# Nanobody substitutions against TfaS

The target was the putative protein TfaS from Gammaproteobacteria.

Target sequence: MILDRHITSRGYVCMRPATIAPLTPYDKWDGEKWVTDTEAQHSVAVDAAEAQRQSLIDTAMASISLIQLKLQAGRKLMQAETSRLNTVLDYIDAVTATDTSTAPDVIWPELPEE

Starting nanobody (VHH), numbered sequentially rather than by an antibody scheme: QGQLVESGGGLVQPGGSLRLSCADAGDTSRVLFMAWYRQAPGKERELVARIIFTGSTNYADFVKGRFTISRDNAKSTLYLQMNSLKPEDTAMYYCARVSLGRESGKLEDYWGQGTRVTVSA

Predicted structure:
């Protein structure tokens, strides 16, 4: 039986040897050794990628908040504002279409600066 | 003309309600906002309500909370719920869509043919 080492507040070493500690938070004990649960690992990475997608969209929308107010009020947009709006919406479309099933190896589009 | 078809108009007594619909036959245009306008005989066309692509709305002052604009994205349909109707609301009601043309890069306006609303005792 292989025991894991536990450090206590009194400095006394637990009977569990440190040499069999899990390597990642996704490792599970199979009865003889730690093995990585790759399904759990991938699921967490997909969740993180989907959170990143929403964050990118939220930031892009915030960057055009003045343009949104102009549209709501029925004011005309300047040419530069129309061009920027088109660029930001194209970016949001690309971010929305990005495949997150390849997490953690997701390549996100970049939003061009003004 | 072409892609927007209004319906739901008719004759109603003062205090009554109507729900106008505007079917958008759907293209791939990038929609920035949709709106309802109205035109009474002898008067200029005027905004009633606007809804932009984020869902934010704007109403003309004369609406005073009586009308509600909404859009069902799944059905590509714009609505105007009209409550507490008054004779002054008698007009032709038009649906409008403003889109950003992907090829042109310019704002493109589309109008429906209108639906008639008559509020009469």

All structures and outcomes below were predicted by a model, and none was checked at the bench.

## Design 1: F33N

Binder F33, in CDR1, rested against L71 on a target helix and was replaced by the smaller, polar asparagine. The design was predicted to bind better than the starting nanobody and became the template.

N33 only grazed target L71, but binder L107 in CDR3 gained a contact with target L77. Removing the bulky ring may have let CDR3 settle against the target.

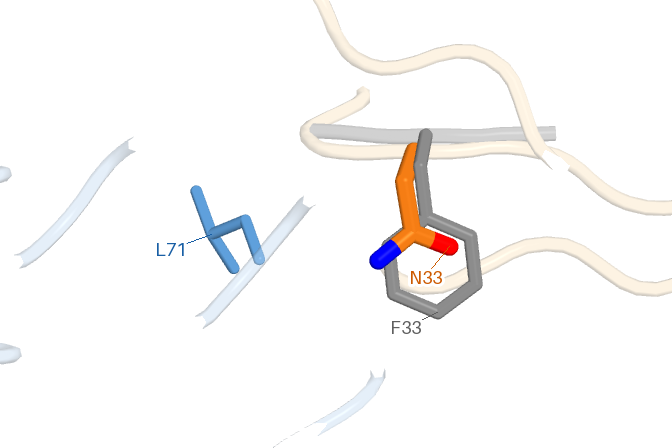
F33N beside target L71, with the old side chain in gray, the new one in orange and the target residue in blue. The close-ups each come from a single predicted structure, whose polar contacts are dashed; the description keeps to bonds found in a majority of the models.

## Design 2: L107Q

In the template, L107 of CDR3 lay against target L77, in a loop, and T82, in a helix. Substituting glutamine was expected to reduce affinity sharply, and leucine was kept.

The model could not place the variant on the target with confidence. A polar amide was probably a poor partner for the nonpolar side chain of L77 and the methyl group of T82.

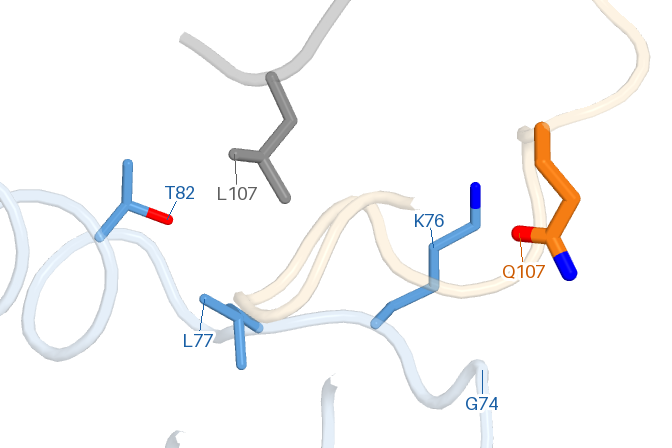
L107Q overlaid on the template's pose, with target G74, K76, L77 and T82.

## Design 3: L107H

The same binder leucine, in contact with target L77 and T82, was changed to histidine. By the model, this design was far less likely to bind than the template.

No reliable complex emerged. The flat, polar imidazole presumably could not reproduce the hydrophobic packing of a branched aliphatic side chain.

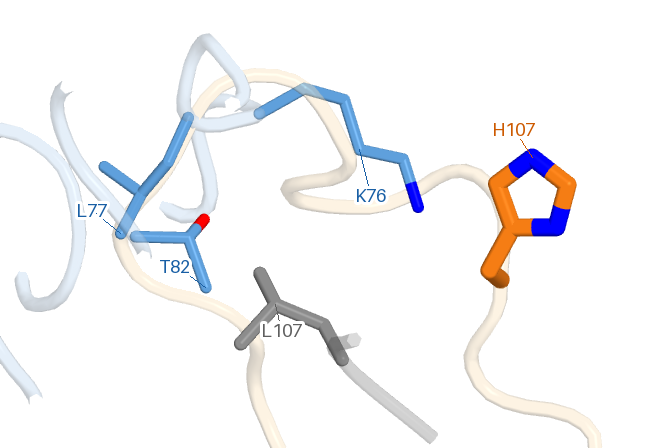
L107H overlaid on the template's pose, with target K76, L77 and T82.

## Design 4: D109E

Binder D109, in CDR3, formed a salt bridge with target K76. Glutamate kept the negative charge and added one methylene group. The design was far inferior by the score, so aspartate stayed.

Its binding mode was too uncertain to show what became of the salt bridge. Charge alone was evidently insufficient, and the shorter aspartate may have helped hold CDR3 in shape.

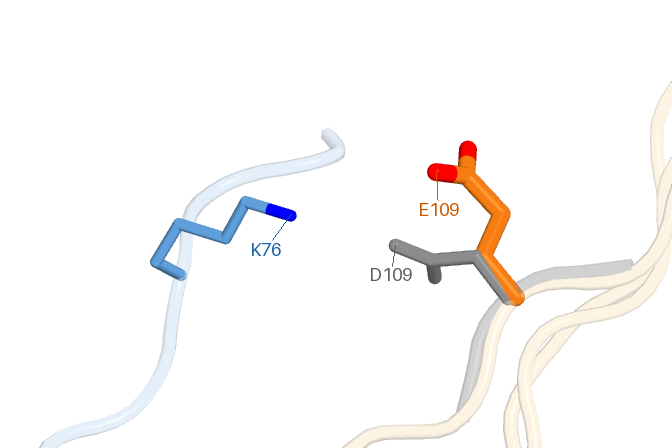
D109E overlaid on the template's pose, with target K76.

## Design 5: L32Y

Tyrosine replaced L32 of CDR1, which sat against two helical target leucines, L71 and L85. The variant was predicted to bind much worse than the template and was dropped.

The model found no convincing arrangement for the pair. A large ring with a polar hydroxyl may have been hard to accommodate between these nonpolar side chains.

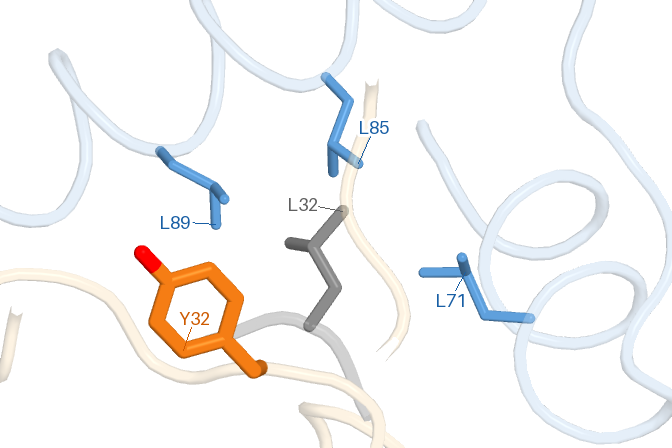
L32Y overlaid on the template's pose, with target L71, L85 and L89.

## Design 6: L32I

Binder L32 was next exchanged for its isomer, isoleucine, offering target L71 and L85 a side chain of the same size and similar hydrophobicity. A large loss of affinity was predicted, and the template was unchanged.

Again there was no dependable structure to inspect. Isoleucine branches one carbon closer to the backbone, so this result and L32Y together suggested that the site depended on the particular shape of leucine.

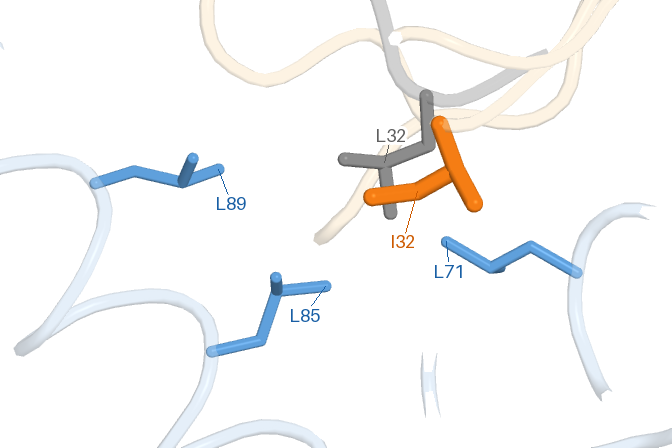
L32I overlaid on the template's pose, with target L71, L85 and L89.

## Design 7: R102N

R102 in CDR3, which formed a salt bridge with D90 on a target helix, was changed to asparagine. The model rated binding as far less likely, and arginine was retained.

The variant's placement was uncertain. Asparagine is short and neutral, so the loss of a long, positively charged partner for the target aspartate was a plausible cause.

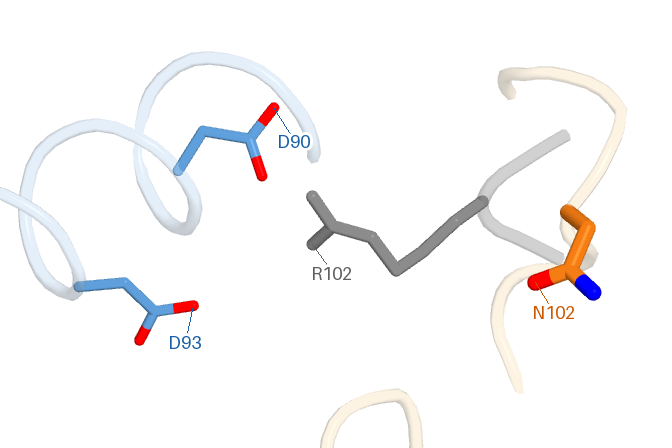
R102N overlaid on the template's pose, with target D90 and D93.

## Design 8: G101H

G101 in CDR3 had no consistent contact with the target and was replaced by histidine. This substitution was expected to enhance affinity, and it joined F33N in the template.

H101 made no consistent contact either, but both of its neighbors gained one. Binder L100 now met target L85, and the backbone of binder R102 formed a hydrogen bond with target N86. Replacing a flexible glycine may have steadied the loop in a useful conformation. Whether this required histidine in particular was not tested.

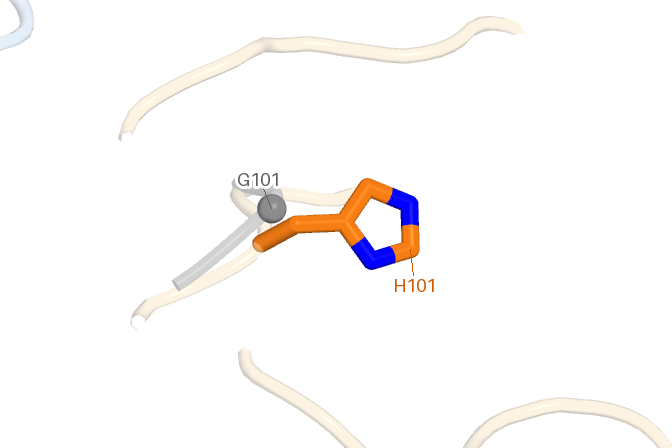
G101H, with no target residue near enough to be drawn.

## Design 9: R30G

Binder R30, in CDR1, formed salt bridges with target D90 and D93, hydrogen-bonded to the side chain and backbone of N86, and lay along L89 and D90. Glycine removed its side chain entirely. By the score, the result was far inferior to the template and was not kept.

G30 had no lasting contact with the target, and the nanobody adopted a different pose. The arginine had probably helped fix the binder's orientation by combining charge pairing, hydrogen bonding and packing in one residue.

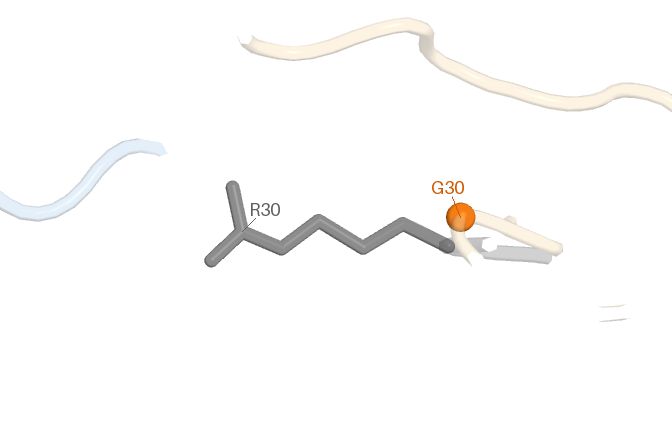
R30G with the earlier binder overlaid on the new pose and no target residue near enough to be drawn.

## Design 10: I52L

Leucine took the place of I52 in CDR2, which nestled against the helical target residues Q68, L71 and Q72. Binding was predicted to be much worse, so isoleucine remained.

L52 still touched the same residues, but its surroundings changed. Binder R50 lost its packing against target G74, as did binder F53 against target L71 and binder T54 against target Q68. The β-branched isoleucine may have supported the position of CDR2 as a whole.

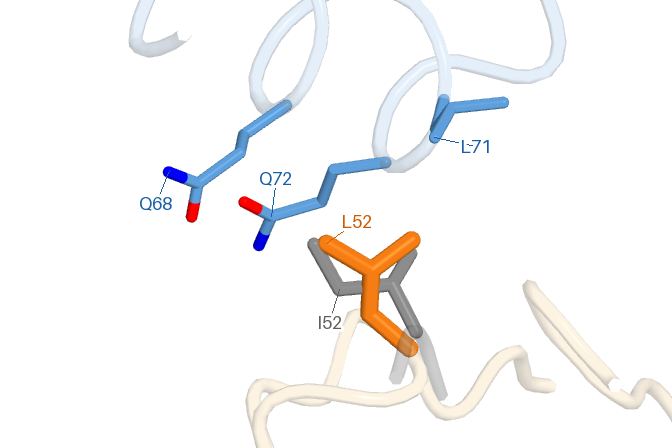
I52L with target Q68, L71 and Q72.

## Design 11: T57I

T57 of CDR2, whose backbone hydrogen-bonded to target Q72, was changed to isoleucine. The design was predicted to bind about as well as the template and was not carried forward.

I57 preserved that bond, although binder N58 lost its hydrogen bond to the backbone of Q72. Because position 57 engaged the target through its main chain, exchanging one β-branched side chain for another probably mattered little.

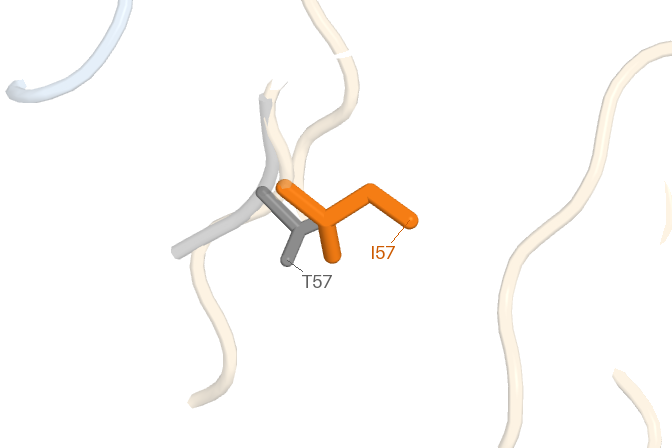
T57I, with no target residue near enough to be drawn.

## Design 12: R30H

Histidine was substituted for binder R30, the CDR1 partner of target N86, L89, D90 and D93. Affinity was expected to fall steeply, and the template kept its arginine.

The predicted complex was unreliable. Histidine is shorter than arginine and mostly uncharged at neutral pH, so, like glycine, it probably could not pair with the two target aspartates.

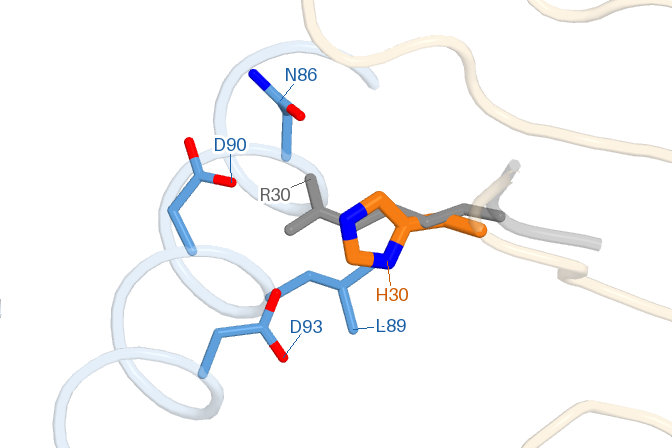
R30H with target N86, L89, D90 and D93.

## Design 13: L32I

L32I was tried again, this time in the template carrying G101H, where binder L32 still contacted target L71 and L85. The model judged this variant far less likely to bind, and it was set aside.

As before, no trustworthy pose was obtained. The change in CDR3 had apparently done nothing to relax the shape requirement at this CDR1 position.

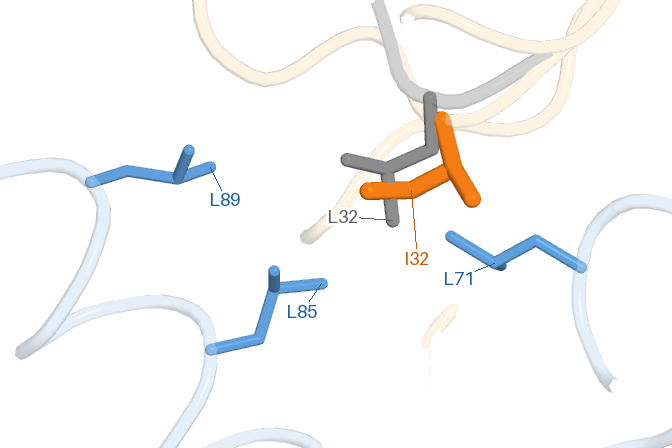
L32I overlaid on the pose of the G101H-containing template, with target L71, L85 and L89.

## Design 14: R50Y

R50 of CDR2 hydrogen-bonded to the backbone of target Q72 and leaned on Q72 and G74, where a helix gave way to a loop. With tyrosine in its place, the design was far inferior by the score and was discarded.

New contacts could not be assigned with confidence. Backbone carbonyls at the end of a helix are good partners for a flexible, positively charged hydrogen-bond donor, a role that the rigid, neutral tyrosine probably could not fill.

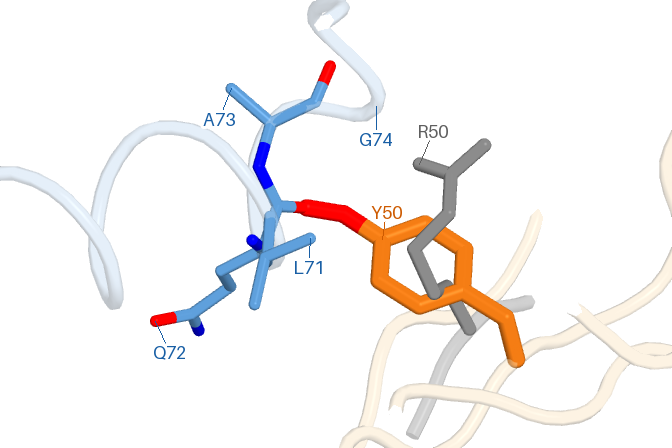
R50Y with target L71, Q72, A73 and G74.

## Design 15: G105D

Aspartate replaced G105 in CDR3, which only brushed target Q79, T82 and N86. The variant was predicted to bind better, and G105D was added to the template.

D105 formed hydrogen bonds with target S83 and N86, packed against S83, and bonded to T82 through its own backbone. In addition, binder L100 reached target T82, and the backbone of binder H101 gained a hydrogen bond to target N86. The short carboxylate seemed well suited to the hydroxyl and amide donors on this helix, and it may have drawn the rest of the loop closer.

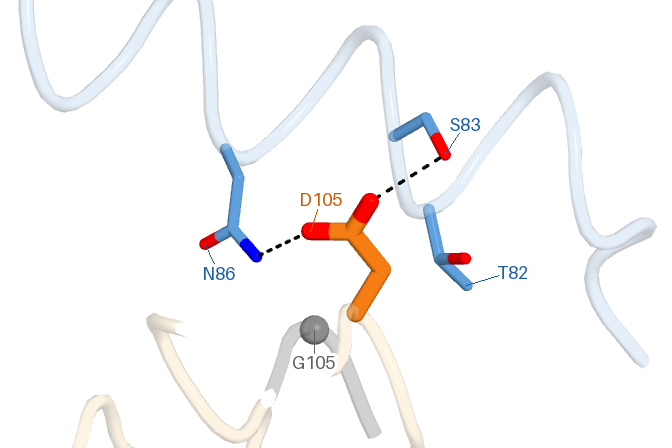
G105D with target T82, S83 and N86.

## Design 16: D109Y

In this template, D109 of CDR3 had no persistent contact with the target. Changing it to tyrosine was expected to reduce affinity greatly, and the substitution was not adopted.

The model gave no credible complex, and direct contacts did not explain the loss. Since glutamate had also fared poorly here, a structural role for aspartate within the nanobody was possible.

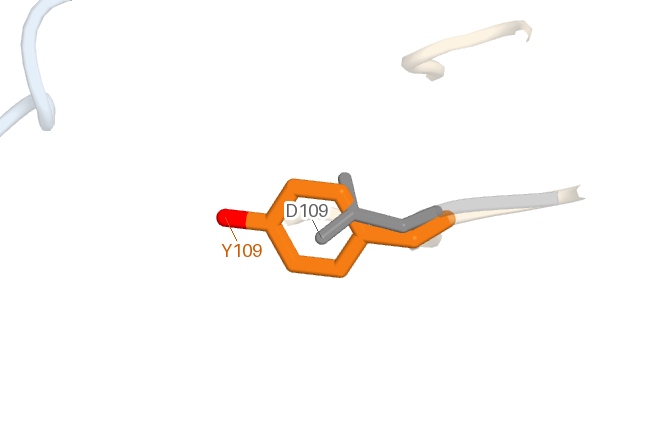
D109Y overlaid on the template's pose, with no target residue near enough to be drawn.

## Design 17: N33L

N33 of CDR1, in marginal contact with target L71, was changed to leucine. By the model, binding was about equally likely, and the template kept asparagine.

L33 likewise only skimmed L71, while packing was lost between binder R50 and target G74 and between binder N58 and target Q72. With polar and nonpolar side chains performing alike, the earlier benefit of F33N more likely came from removing the ring than from adding an amide.

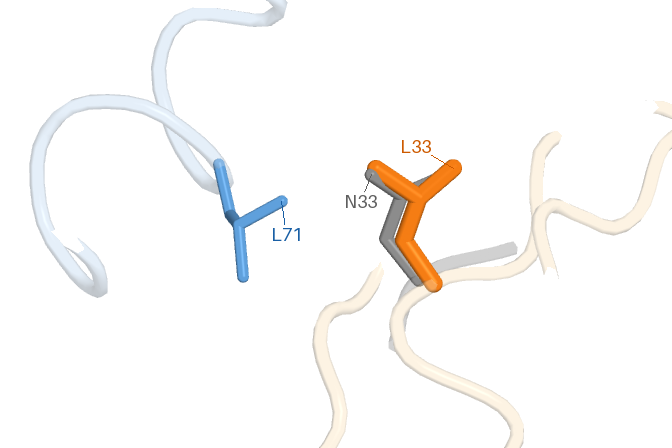
N33L with target L71.

## Design 18: L107E

Glutamate replaced binder L107, the CDR3 residue lying against target L77 and T82. The design was predicted to bind far worse, leaving the template as it was.

No well-defined binding mode was found. Burying a charge against a largely nonpolar patch is costly, and the results with glutamine, histidine and glutamate all pointed to a need for hydrophobic packing here.

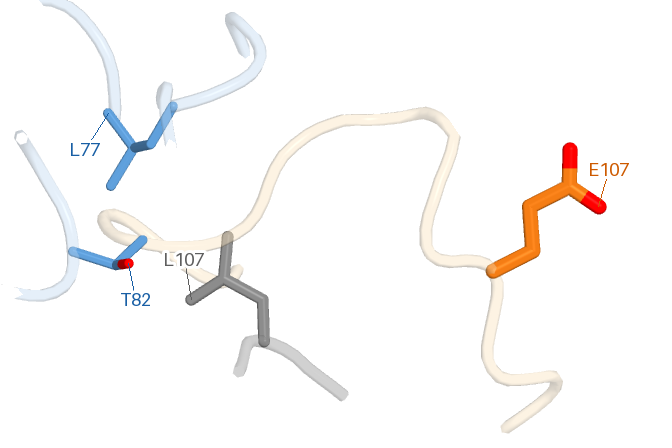
L107E overlaid on the template's pose, with target L77 and T82.

## Final design: F33N, G101H and G105D

Design 15 was the best of the series. It was predicted to bind far better than the starting nanobody, and its interface was modelled with confidence.

Final sequence: QGQLVESGGGLVQPGGSLRLSCADAGDTSRVLNMAWYRQAPGKERELVARIIFTGSTNYADFVKGRFTISRDNAKSTLYLQMNSLKPEDTAMYYCARVSLHRESDKLEDYWGQGTRVTVSA

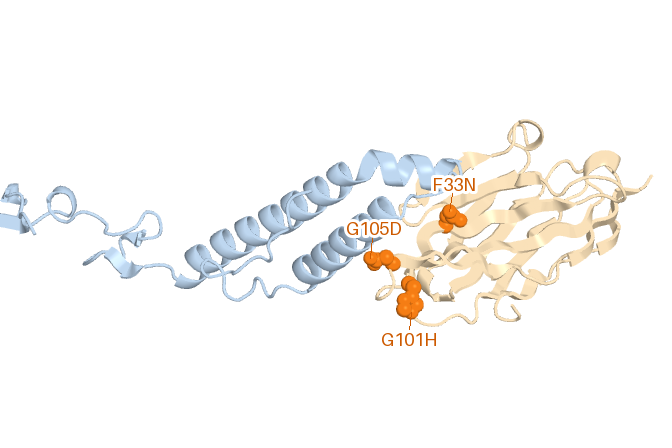
The whole final complex, with the target in pale blue, the binder in pale orange and the side chains that differ from the start as orange spheres.

## What the predictions favored in a TfaS binder

Along the target's helical stretch from T82 to D93, the predictions favored long, positive side chains opposite the aspartates: binder R30 for D90 and D93, and binder R102 for D90. They also favored a short hydrogen-bond acceptor, binder D105, facing target S83 and N86. Near target Q72 and G74, the preferred partner was binder R50, supported by hydrogen bonds from binder N58 and the backbone of binder T57.

The nonpolar contacts appeared to need closely fitted shapes: binder L32 on target L71 and L85, binder I52 on target Q68, L71 and Q72, and binder L107 on target L77 and T82. Binder F53 and L100 added further packing but were never varied. Elsewhere in the binder, the model preferred a smaller, nonaromatic residue at 33, histidine over glycine at 101, and aspartate at 109.

The predictions argued against replacing the interface arginines, putting a polar or charged group at binder position 107, or adding bulk at 32. At binder positions 32 and 52, they disfavored even an exchange between leucine and isoleucine.